Engineer: How does a nanobody grip a site where greasy side chains lie among charged ones, spread over helix, strands and loops? The target is a GIY-YIG nuclease family protein from a Deltaproteobacteria bacterium.

Target sequence: MAQVILYQVINIDREEMFFGTTSVELEKEVERLSKLGANGPMKEWKKGDILQWRPLTEKIDENVAKTLHAEIQKKTPPNKFRVIQT

Starting binder: EVQLLESGGGLVQPGGSLRLSCAASGRTDNILAMGWFRQAPGKGREFVATIFPSTGLTYYGDSVKGRFTISRDNSKNTAYLQMNSLRAEDTAVYYCAAYVLRQYKGYTFYLDMYWGQGTQVTVSS

Here is the predicted structure of the unmutated complex.
Amino acid sequence: MAQVILYQVINIDREEMFFGTTSVELEKEVERLSKLGANGPMKEWKKGDILQWRPLTEKIDENVAKTLHAEIQKKTPPNKFRVIQT
Amino acid sequence: EVQLLESGGGLVQPGGSLRLSCAASGRTDNILAMGWFRQAPGKGREFVATIFPSTGLTYYGDSVKGRFTISRDNSKNTAYLQMNSLRAEDTAVYYCAAYVLRQYKGYTFYLDMYWGQGTQVTVSS
């Protein structure tokens, strides 16, 4: 069974966040996402924006992680943060 | 703040069946998933099964697929694991687990994993 982590990336300046899953190290995943340009969730983010990222799980079954991703995607954070659809 | 209580373990012959229960109590309204892991002596924890209350979706580890069934009673926040066609290699301590969504400082989500104390299942002649 493939194993991935579920993670969160937060843009403090834009009050936005998104979730994802990855089998690679989270720092490398965030670097990859930053290079996607118009095809990625960071397309409107600026280089100087203050970002935070963290794992939400350890490596777990890929299907469980993707289903958790879908569940958390529906949650509304307090403080008017917007969840970018991923 | 979430407590999990397993029951239903025991000694059973190969080919037999057992049903495990896991009752959740406390602040249960943010439980996203409930399930079981197991740990045999000298081995790491192995994923067994998970159920999502909101959708009823279920997932199973490869070693138990087709023999074990996870289900849930919505009114009692209780998950069940029906274990059929038991084999010696199913001998383990079975741990109930729950994924609970918690918000912290308004920006950050935490996904906490709560564990029960474990219940022993022994499959032996």
């Amino acid at each position: 069974m493939a194993q991935v982590i579920l993670y969160q990336v937060i843009n403090i300046d834009r009050e936005e966040m998104f979730f994802g899953t990855t089998s690679v190290e989270l720092e490398k995943e965030v670097e990859r996402l930053s290079k996607l340009g118009a095809n990625g969730p960071m397309k409107e983010w600026k280089k100087g924006d203050i970002l935070q990222w963290r794992p939400l799980t350890e490596k777990i079954d890929e299907n469980v992680a993707k289903t958790l991703h879908a569940e958390i995607q529906k949650k509304t954070p307090p403080n008017k943060f917007r969840v970018i659809q991923t | 703040e979430v407590q999990l209580l397993e029951s239903g373990g025991g000694l059973v012959q190969p080919g037999g069946s057992l049903r495990l229960s896991c009752a959740a109590s406390g602040r249960t309204d943010n439980i996203l998933a409930m399930g079981w892991f197991r740990q045999a002596p000298g081995k790491g924890r192995e994923f067994v099964a998970t159920i999502f209350p909101s959708t009823g979706l279920t997932y199973y580890g490869d070693s138990v697929k087709g023999r074990f069934t996870i289900s849930r009673d919505n009114s009692k926040n209780t998950a069940y694991l029906q274990m059929n066609s038991l084999r010696a290699e199913d001998t383990a301590v079975y741990y109930c687990a729950a994924y609970v969504l918690r918000q912290y400082k308004g920006y950050t989500f935490y996904l906490d994993m709560y564990w029960g104390q474990g219940t022993q299942v022994t499959v032996s002649s």

Analyst: All structures and outcomes here are computed predictions about the interface, not measurements. Initially, the binder's CDR2 loop lies against the target helix carrying V64, T67, L68 and E71. In CDR3, F109 nestles among target M17, F19, I72, K75 and P77.

Engineer: Would L32->E + S54->Y + G106->I + L111->Y be preferred over the starting binder?

Analyst: No, the start is predicted to bind better. Binder E32 trades contact with target L68 for a salt bridge to K75, but sits near the like-charged E71. Binder Y54 loses serine's hydrogen bond to target E71. These costs may outweigh I106 reaching target F81 and Y111 bonding to the target backbone at L56.

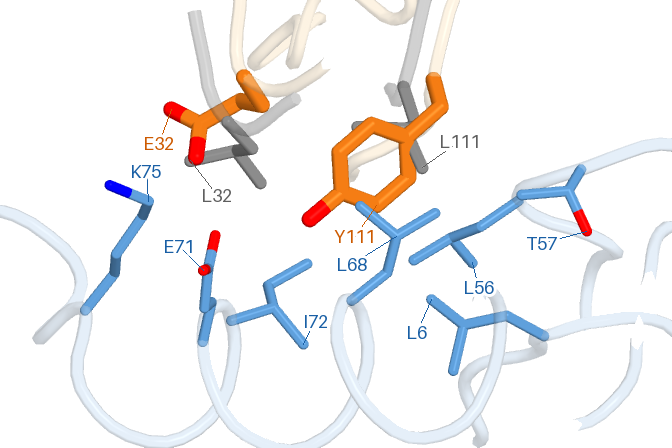
L111->Y and L32->E near target L56, L68, E71 and K75, with old side chains gray, new ones orange and target residues blue. Throughout, dashed lines are the polar contacts of just the one model drawn; the discussion ignores those that don't recur across predictions.

Engineer: Does S54->A + L101->R + L111->N cost any binding?

Analyst: Yes, a great deal of predicted binding is lost. The replacements remove a hydroxyl bonded to target E71 and leucines resting on target I72, K75, L56 and L68. No reliable pose emerges, so there are no new contacts to explain the loss.

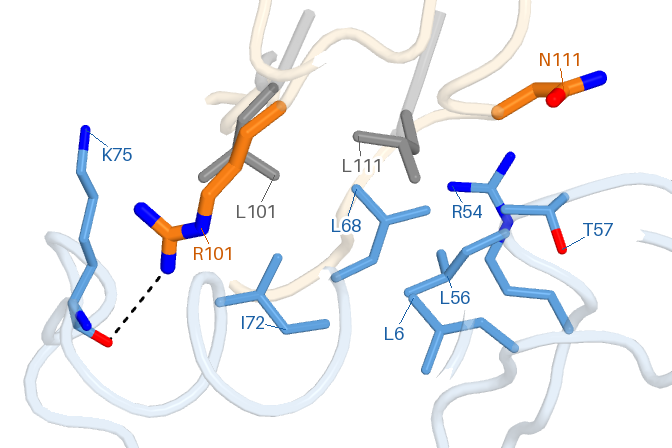
L101->R and L111->N with target L56, L68, I72 and K75.

Engineer: What would you anticipate from S54->D + Y110->W + L111->Q?

Analyst: A decline in predicted binding. Binder W110 adds contact with target L56, but D54 loses the bond to target E71, and Q111 only grazes target L56 and L68. A polar amide probably suits that greasy patch less than leucine does.

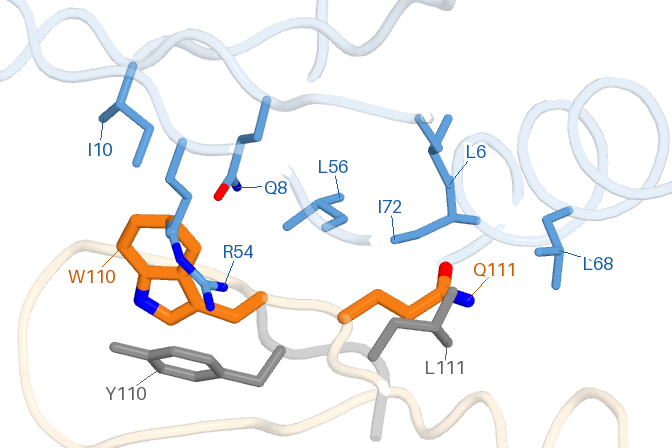
L111->Q and Y110->W with target R54, L56 and L68.

Engineer: Does Y59->L + Y107->F + F109->S improve binding, or is it a liability?

Analyst: It's a predicted liability. Binder S109 keeps the backbone bonds to target Q8 and R54 but loses the ring's packing, suggesting that those bonds alone are insufficient. Binder L59 also gives up the hydrogen bond to target T67, and F107 merely brushes target N79.

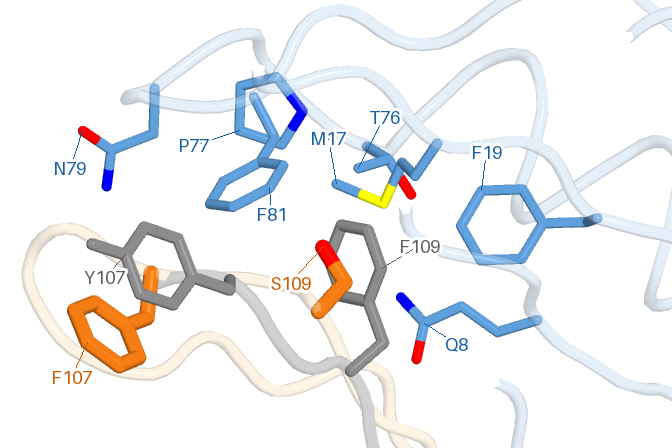
F109->S and Y107->F with target M17, F19, N79 and F81.

Engineer: Is L32->F + T108->E + M113->Q bad news for binding?

Analyst: No, the prediction is good news, and this becomes the incumbent, the design that subsequent replacements build on. Where leucine meets only target L68, F32 spreads across L68, E71, I72 and K75. Binder E108 settles against target R54, a plausible charge match, while Q113 skims target I60. No replacement can be credited alone.

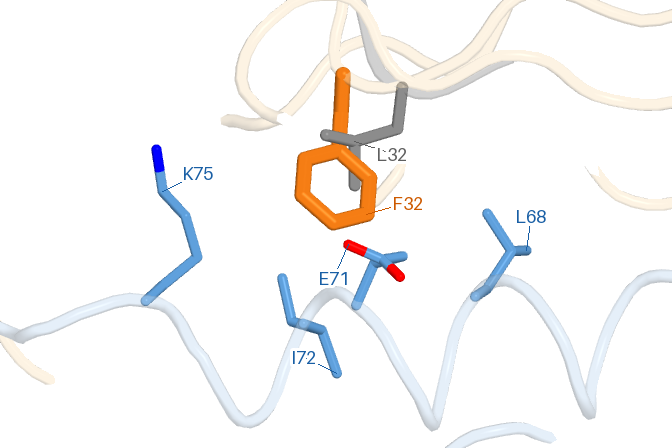
L32->F with target L68, E71, I72 and K75.

Engineer: Would F32->K + T55->I + Y59->N be preferred over the incumbent?

Analyst: No, the incumbent is predicted to bind far better. Binder K32 swaps broad ring contact for a positive charge near target K75, which probably repels it. Binder I55 and N59 both lose hydrogen bonds that the incumbent makes to target E71.

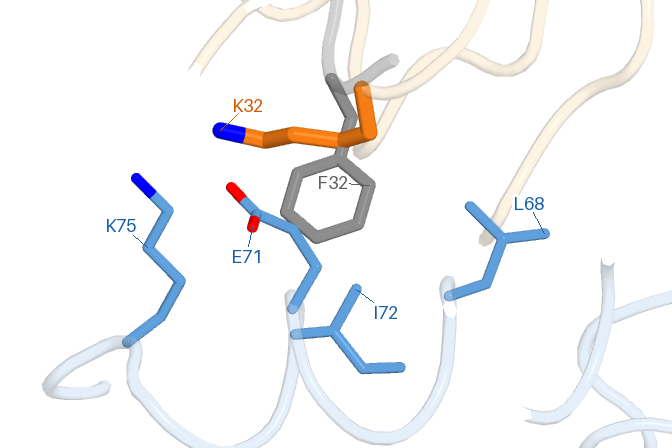
F32->K with target L68, E71, I72 and K75.

Engineer: Does T50->D + F52->R + L57->A + L111->I cost anything?

Analyst: Yes, modelled binding falls sharply. Binder D50 still bonds to target T67, but R52 loses target L68 and A57 loses target E71. Binder I111 touches target L56 without leucine's backbone bond. Putting charges beside a partly greasy helix may be the trouble.

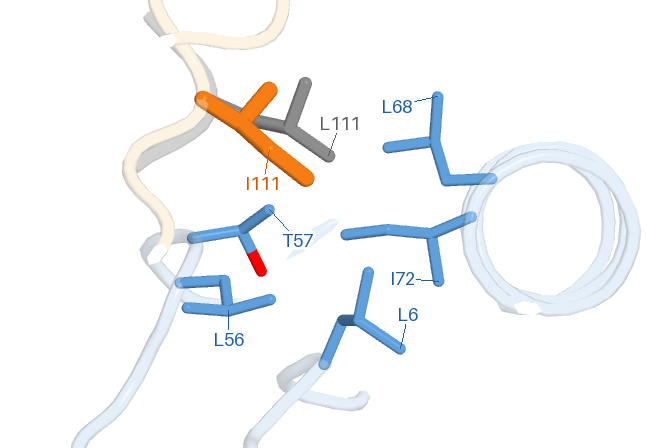
L111->I with target L56, T57 and L68.

Engineer: What do you expect from F32->L + L57->T + Y107->G + L111->I?

Analyst: A predicted improvement, making this the incumbent. The contacts explain it poorly: L32 retreats to target L68, binder T57 leaves target E71, and G107 sheds packing on target I10, I12 and F81 while keeping its backbone bond to Q8. Binder I111 rests on target L56. Compensation may come from CDR2, where S54 regains target E71, and T50 and F52 regain target V64.

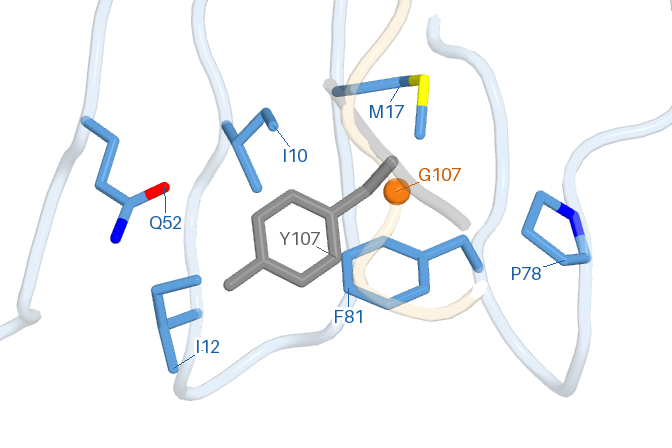
Y107->G with target I10, I12 and F81.

Engineer: Is L32->F + F52->L + K105->A an improvement or a liability?

Analyst: A large liability in the prediction. Binder F32 recovers its broad contact, and A105 keeps the backbone bond to target N79. However, L52 holds only target E71, losing V64, T67 and L68, and binder Y59 loses its bond to target T67. The ring at 52 may help seat CDR2 on the helix.

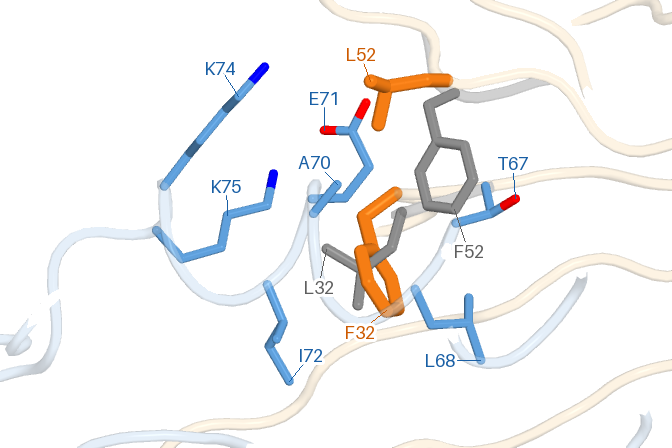
F52->L and L32->F with target T67, L68, E71 and K75, the old binder laid onto the new pose.

Engineer: Is Y99->L + Q103->S + Y104->W bad news?

Analyst: Yes, computed binding weakens. Binder L99 still meets target L68, and W104, like tyrosine, hardly reaches target P78. Binder S103 exchanges a bond to the target's T76 backbone for contact with P78. The cost may lie elsewhere, as binder F47, T50 and F52 all leave target V64.

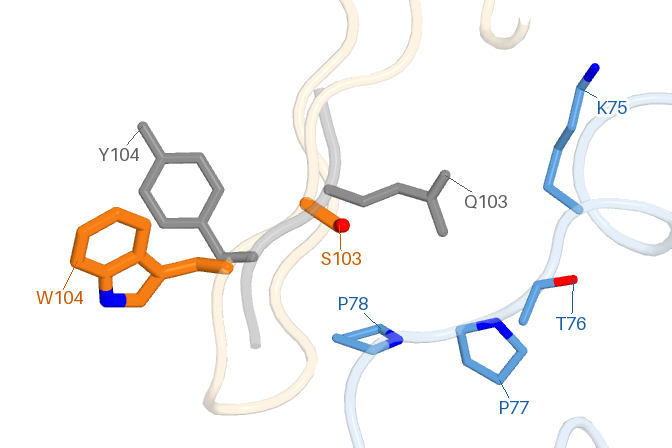
Q103->S and Y104->W with target T76 and P78.

Engineer: Would Y59->D + Q103->H + I111->L engage the target better than the incumbent?

Analyst: No, the incumbent is expected to bind far better. Binder D59 loses tyrosine's packing on target N63, V64 and T67, along with its hydrogen bond; a short acid seems a poor substitute. Binder H103 trades the bond to target T76 for contact with P78, while L111 adds target L68 without rescuing the step.

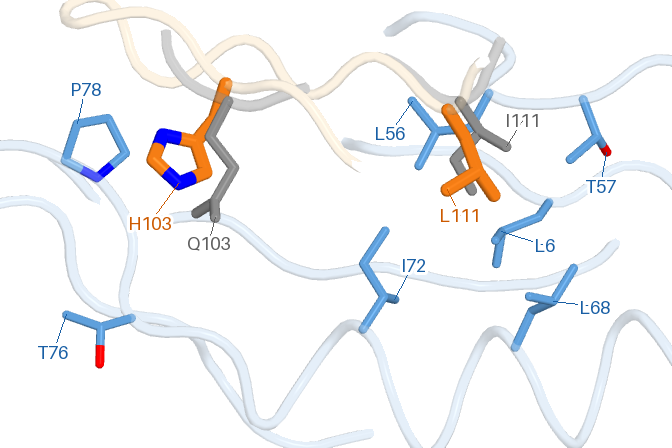
I111->L and Q103->H with target L56, L68, T76 and P78.

Engineer: Is there a cost to F52->H + Y104->T + E108->W?

Analyst: Yes, predicted binding drops. Binder H52 gains a hydrogen bond to target E71 but leaves V64 and L68, and binder T104 stays at the fringe. Binder W108 spreads over target Q8, I10, Q52, W53 and R54, yet that may not repay the lost nonpolar helix contacts and the missing acid beside R54.

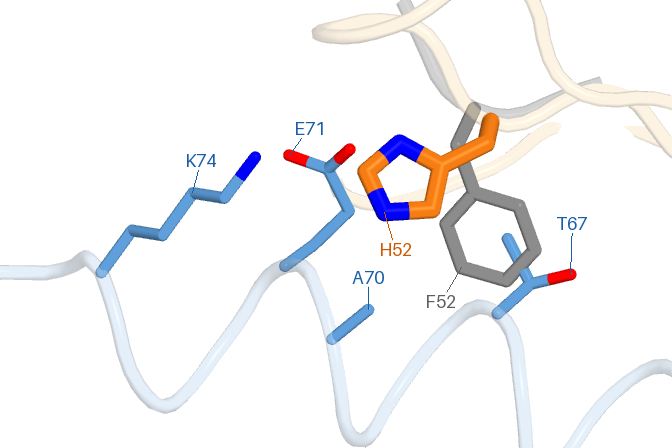
F52->H with target T67, A70 and E71, the old binder laid onto the new pose.

Engineer: What outcome would you anticipate for S54->L + Y59->R + L101->K?

Analyst: Essentially no predicted change, so the incumbent stays. Binder L54 loses the bond to target E71, and K101 leaves target I72 and K75, but R59 still touches target N63 and bonds to T67. The pose shifts, bringing binder F37 onto target D61 and V64, which may offset the losses.

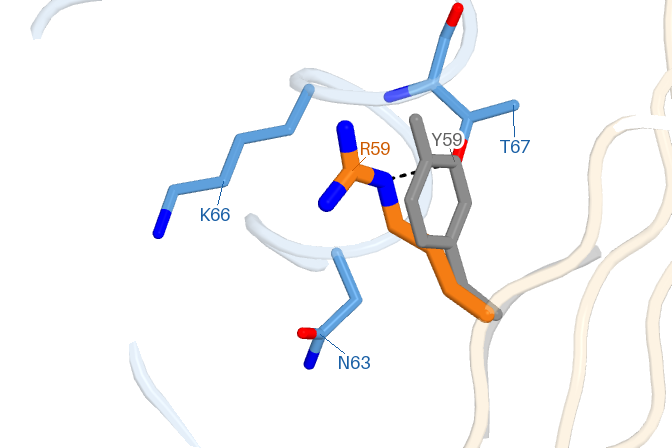
Y59->R with target N63, K66 and T67, the old binder laid onto the new pose.

Engineer: Does Y104->G + E108->T + Y110->L help binding or hurt it?

Analyst: It hurts predicted binding badly. Binder T108 meets target I10 instead of R54, and binder L110 cannot make tyrosine's hydrogen bond to that arginine. Glycine at 104 removes little contact but may loosen CDR3, whose bonds to target T76, N79 and, through G107, Q8 disappear.

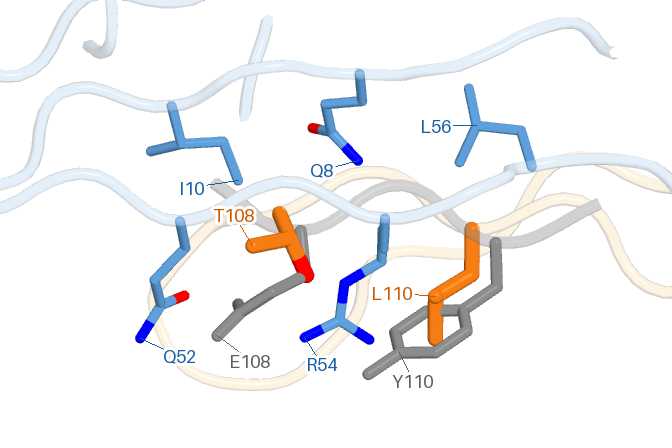
E108->T and Y110->L with target I10 and R54.

Engineer: Is G106->K + G107->D + I111->L bad news for the binder?

Analyst: Yes, very bad news for modelled binding. Binder K106 only grazes target F81, and D107 touches it but loses the backbone bond to target Q8. Binder K105 and F109 lose backbone bonds too. A disturbed loop probably outweighs the added contact of L111 with target L68 and I72.

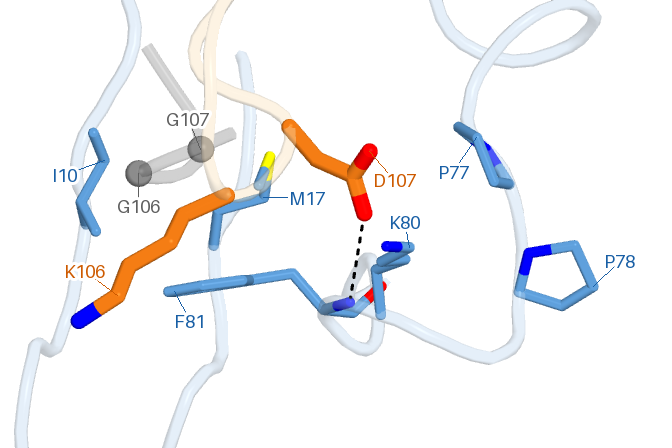
G107->D and G106->K with target I10, P78 and F81.

Engineer: Would S54->F + K105->G + G107->H + F109->L be preferred?

Analyst: No, the incumbent's predicted binding is far stronger. Binder L109 keeps packing against target Q8 and F19 but loses M17, L56, I72, K75 and the backbone bond, so it probably underfills the site. Binder F54 trades the bond to target E71 for contact with K75, and G105 releases target N79. New packing by H107 on target I10, I12 and F81 does not compensate.

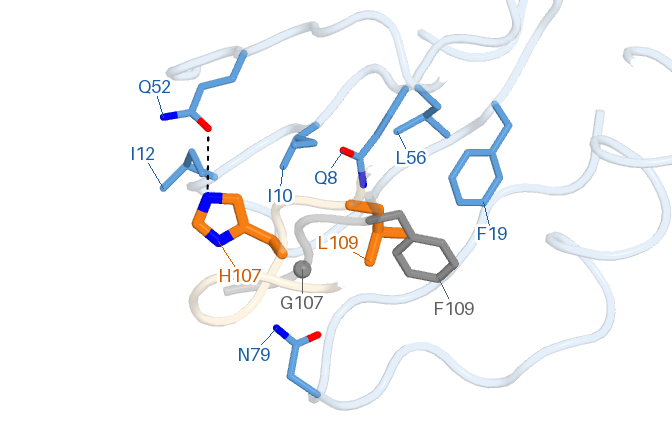
F109->L and G107->H with target Q8, I10, F19 and L56.

Engineer: Does L32->F + Q103->I + G107->Y cost any binding?

Analyst: No, it gains predicted binding and becomes the incumbent. Binder F32 again spans target L68, E71, I72 and K75. Binder I103 swaps the bond to target T76 for nonpolar contact with P78. Binder Y107 keeps the backbone bond to target Q8, adding packing on I10 and N79 and a hydrogen bond to Q52. Any of these may contribute.

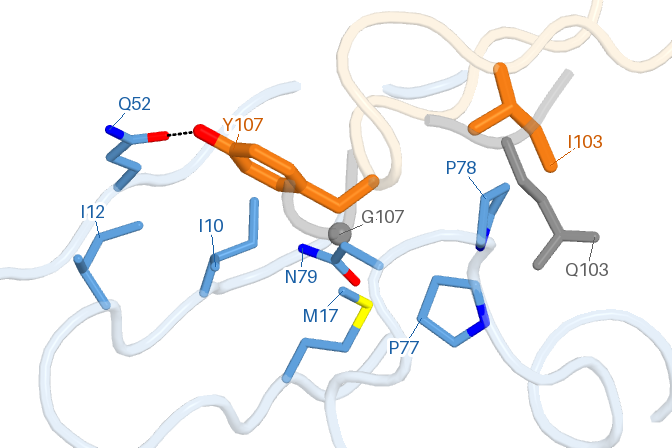
G107->Y and Q103->I with target I10, Q52, P78 and N79.

Engineer: Which design comes out best, and what does this target want?

Analyst: This incumbent, predicted to bind far better than the start, with a confidently modelled interface. It carries L32->F + L57->T + Q103->I + T108->E + L111->I + M113->Q.

Final sequence: EVQLLESGGGLVQPGGSLRLSCAASGRTDNIFAMGWFRQAPGKGREFVATIFPSTGTTYYGDSVKGRFTISRDNSKNTAYLQMNSLRAEDTAVYYCAAYVLRIYKGYEFYIDQYWGQGTQVTVSS

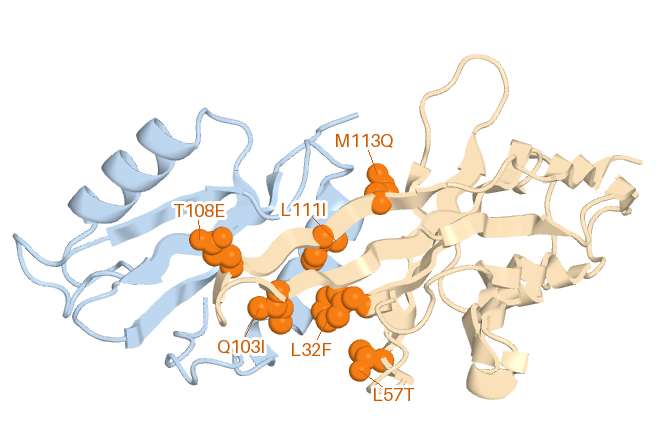
The whole final complex, with the target pale blue, the binder pale orange and side chains that differ from the start as orange spheres.

Analyst: Replacements come in groups, so preferences at single positions are inferences. Against the target helix from V64 to K75, the predictions favor aromatic binder residues: F52, Y59 and F32, although leucine at 32 also appears in an improved design and arginine at 59 is tolerated in a shifted pose.

Along the target strands, they favor binder F109 against target F19 and I72, E108 and Y110 beside target R54, and an aliphatic residue at 111 by target L56. Binder position 107 accepts glycine or tyrosine with its backbone bonded to target Q8, and isoleucine at 103 fits beside target P78.

They disfavor charge at binder position 32, where target E71 and K75 can each repel one sign, as well as short side chains at 59, polar amides at 111, loss of phenylalanine at 52 or 109, and changes that strip CDR3 of its backbone bonds to target Q8.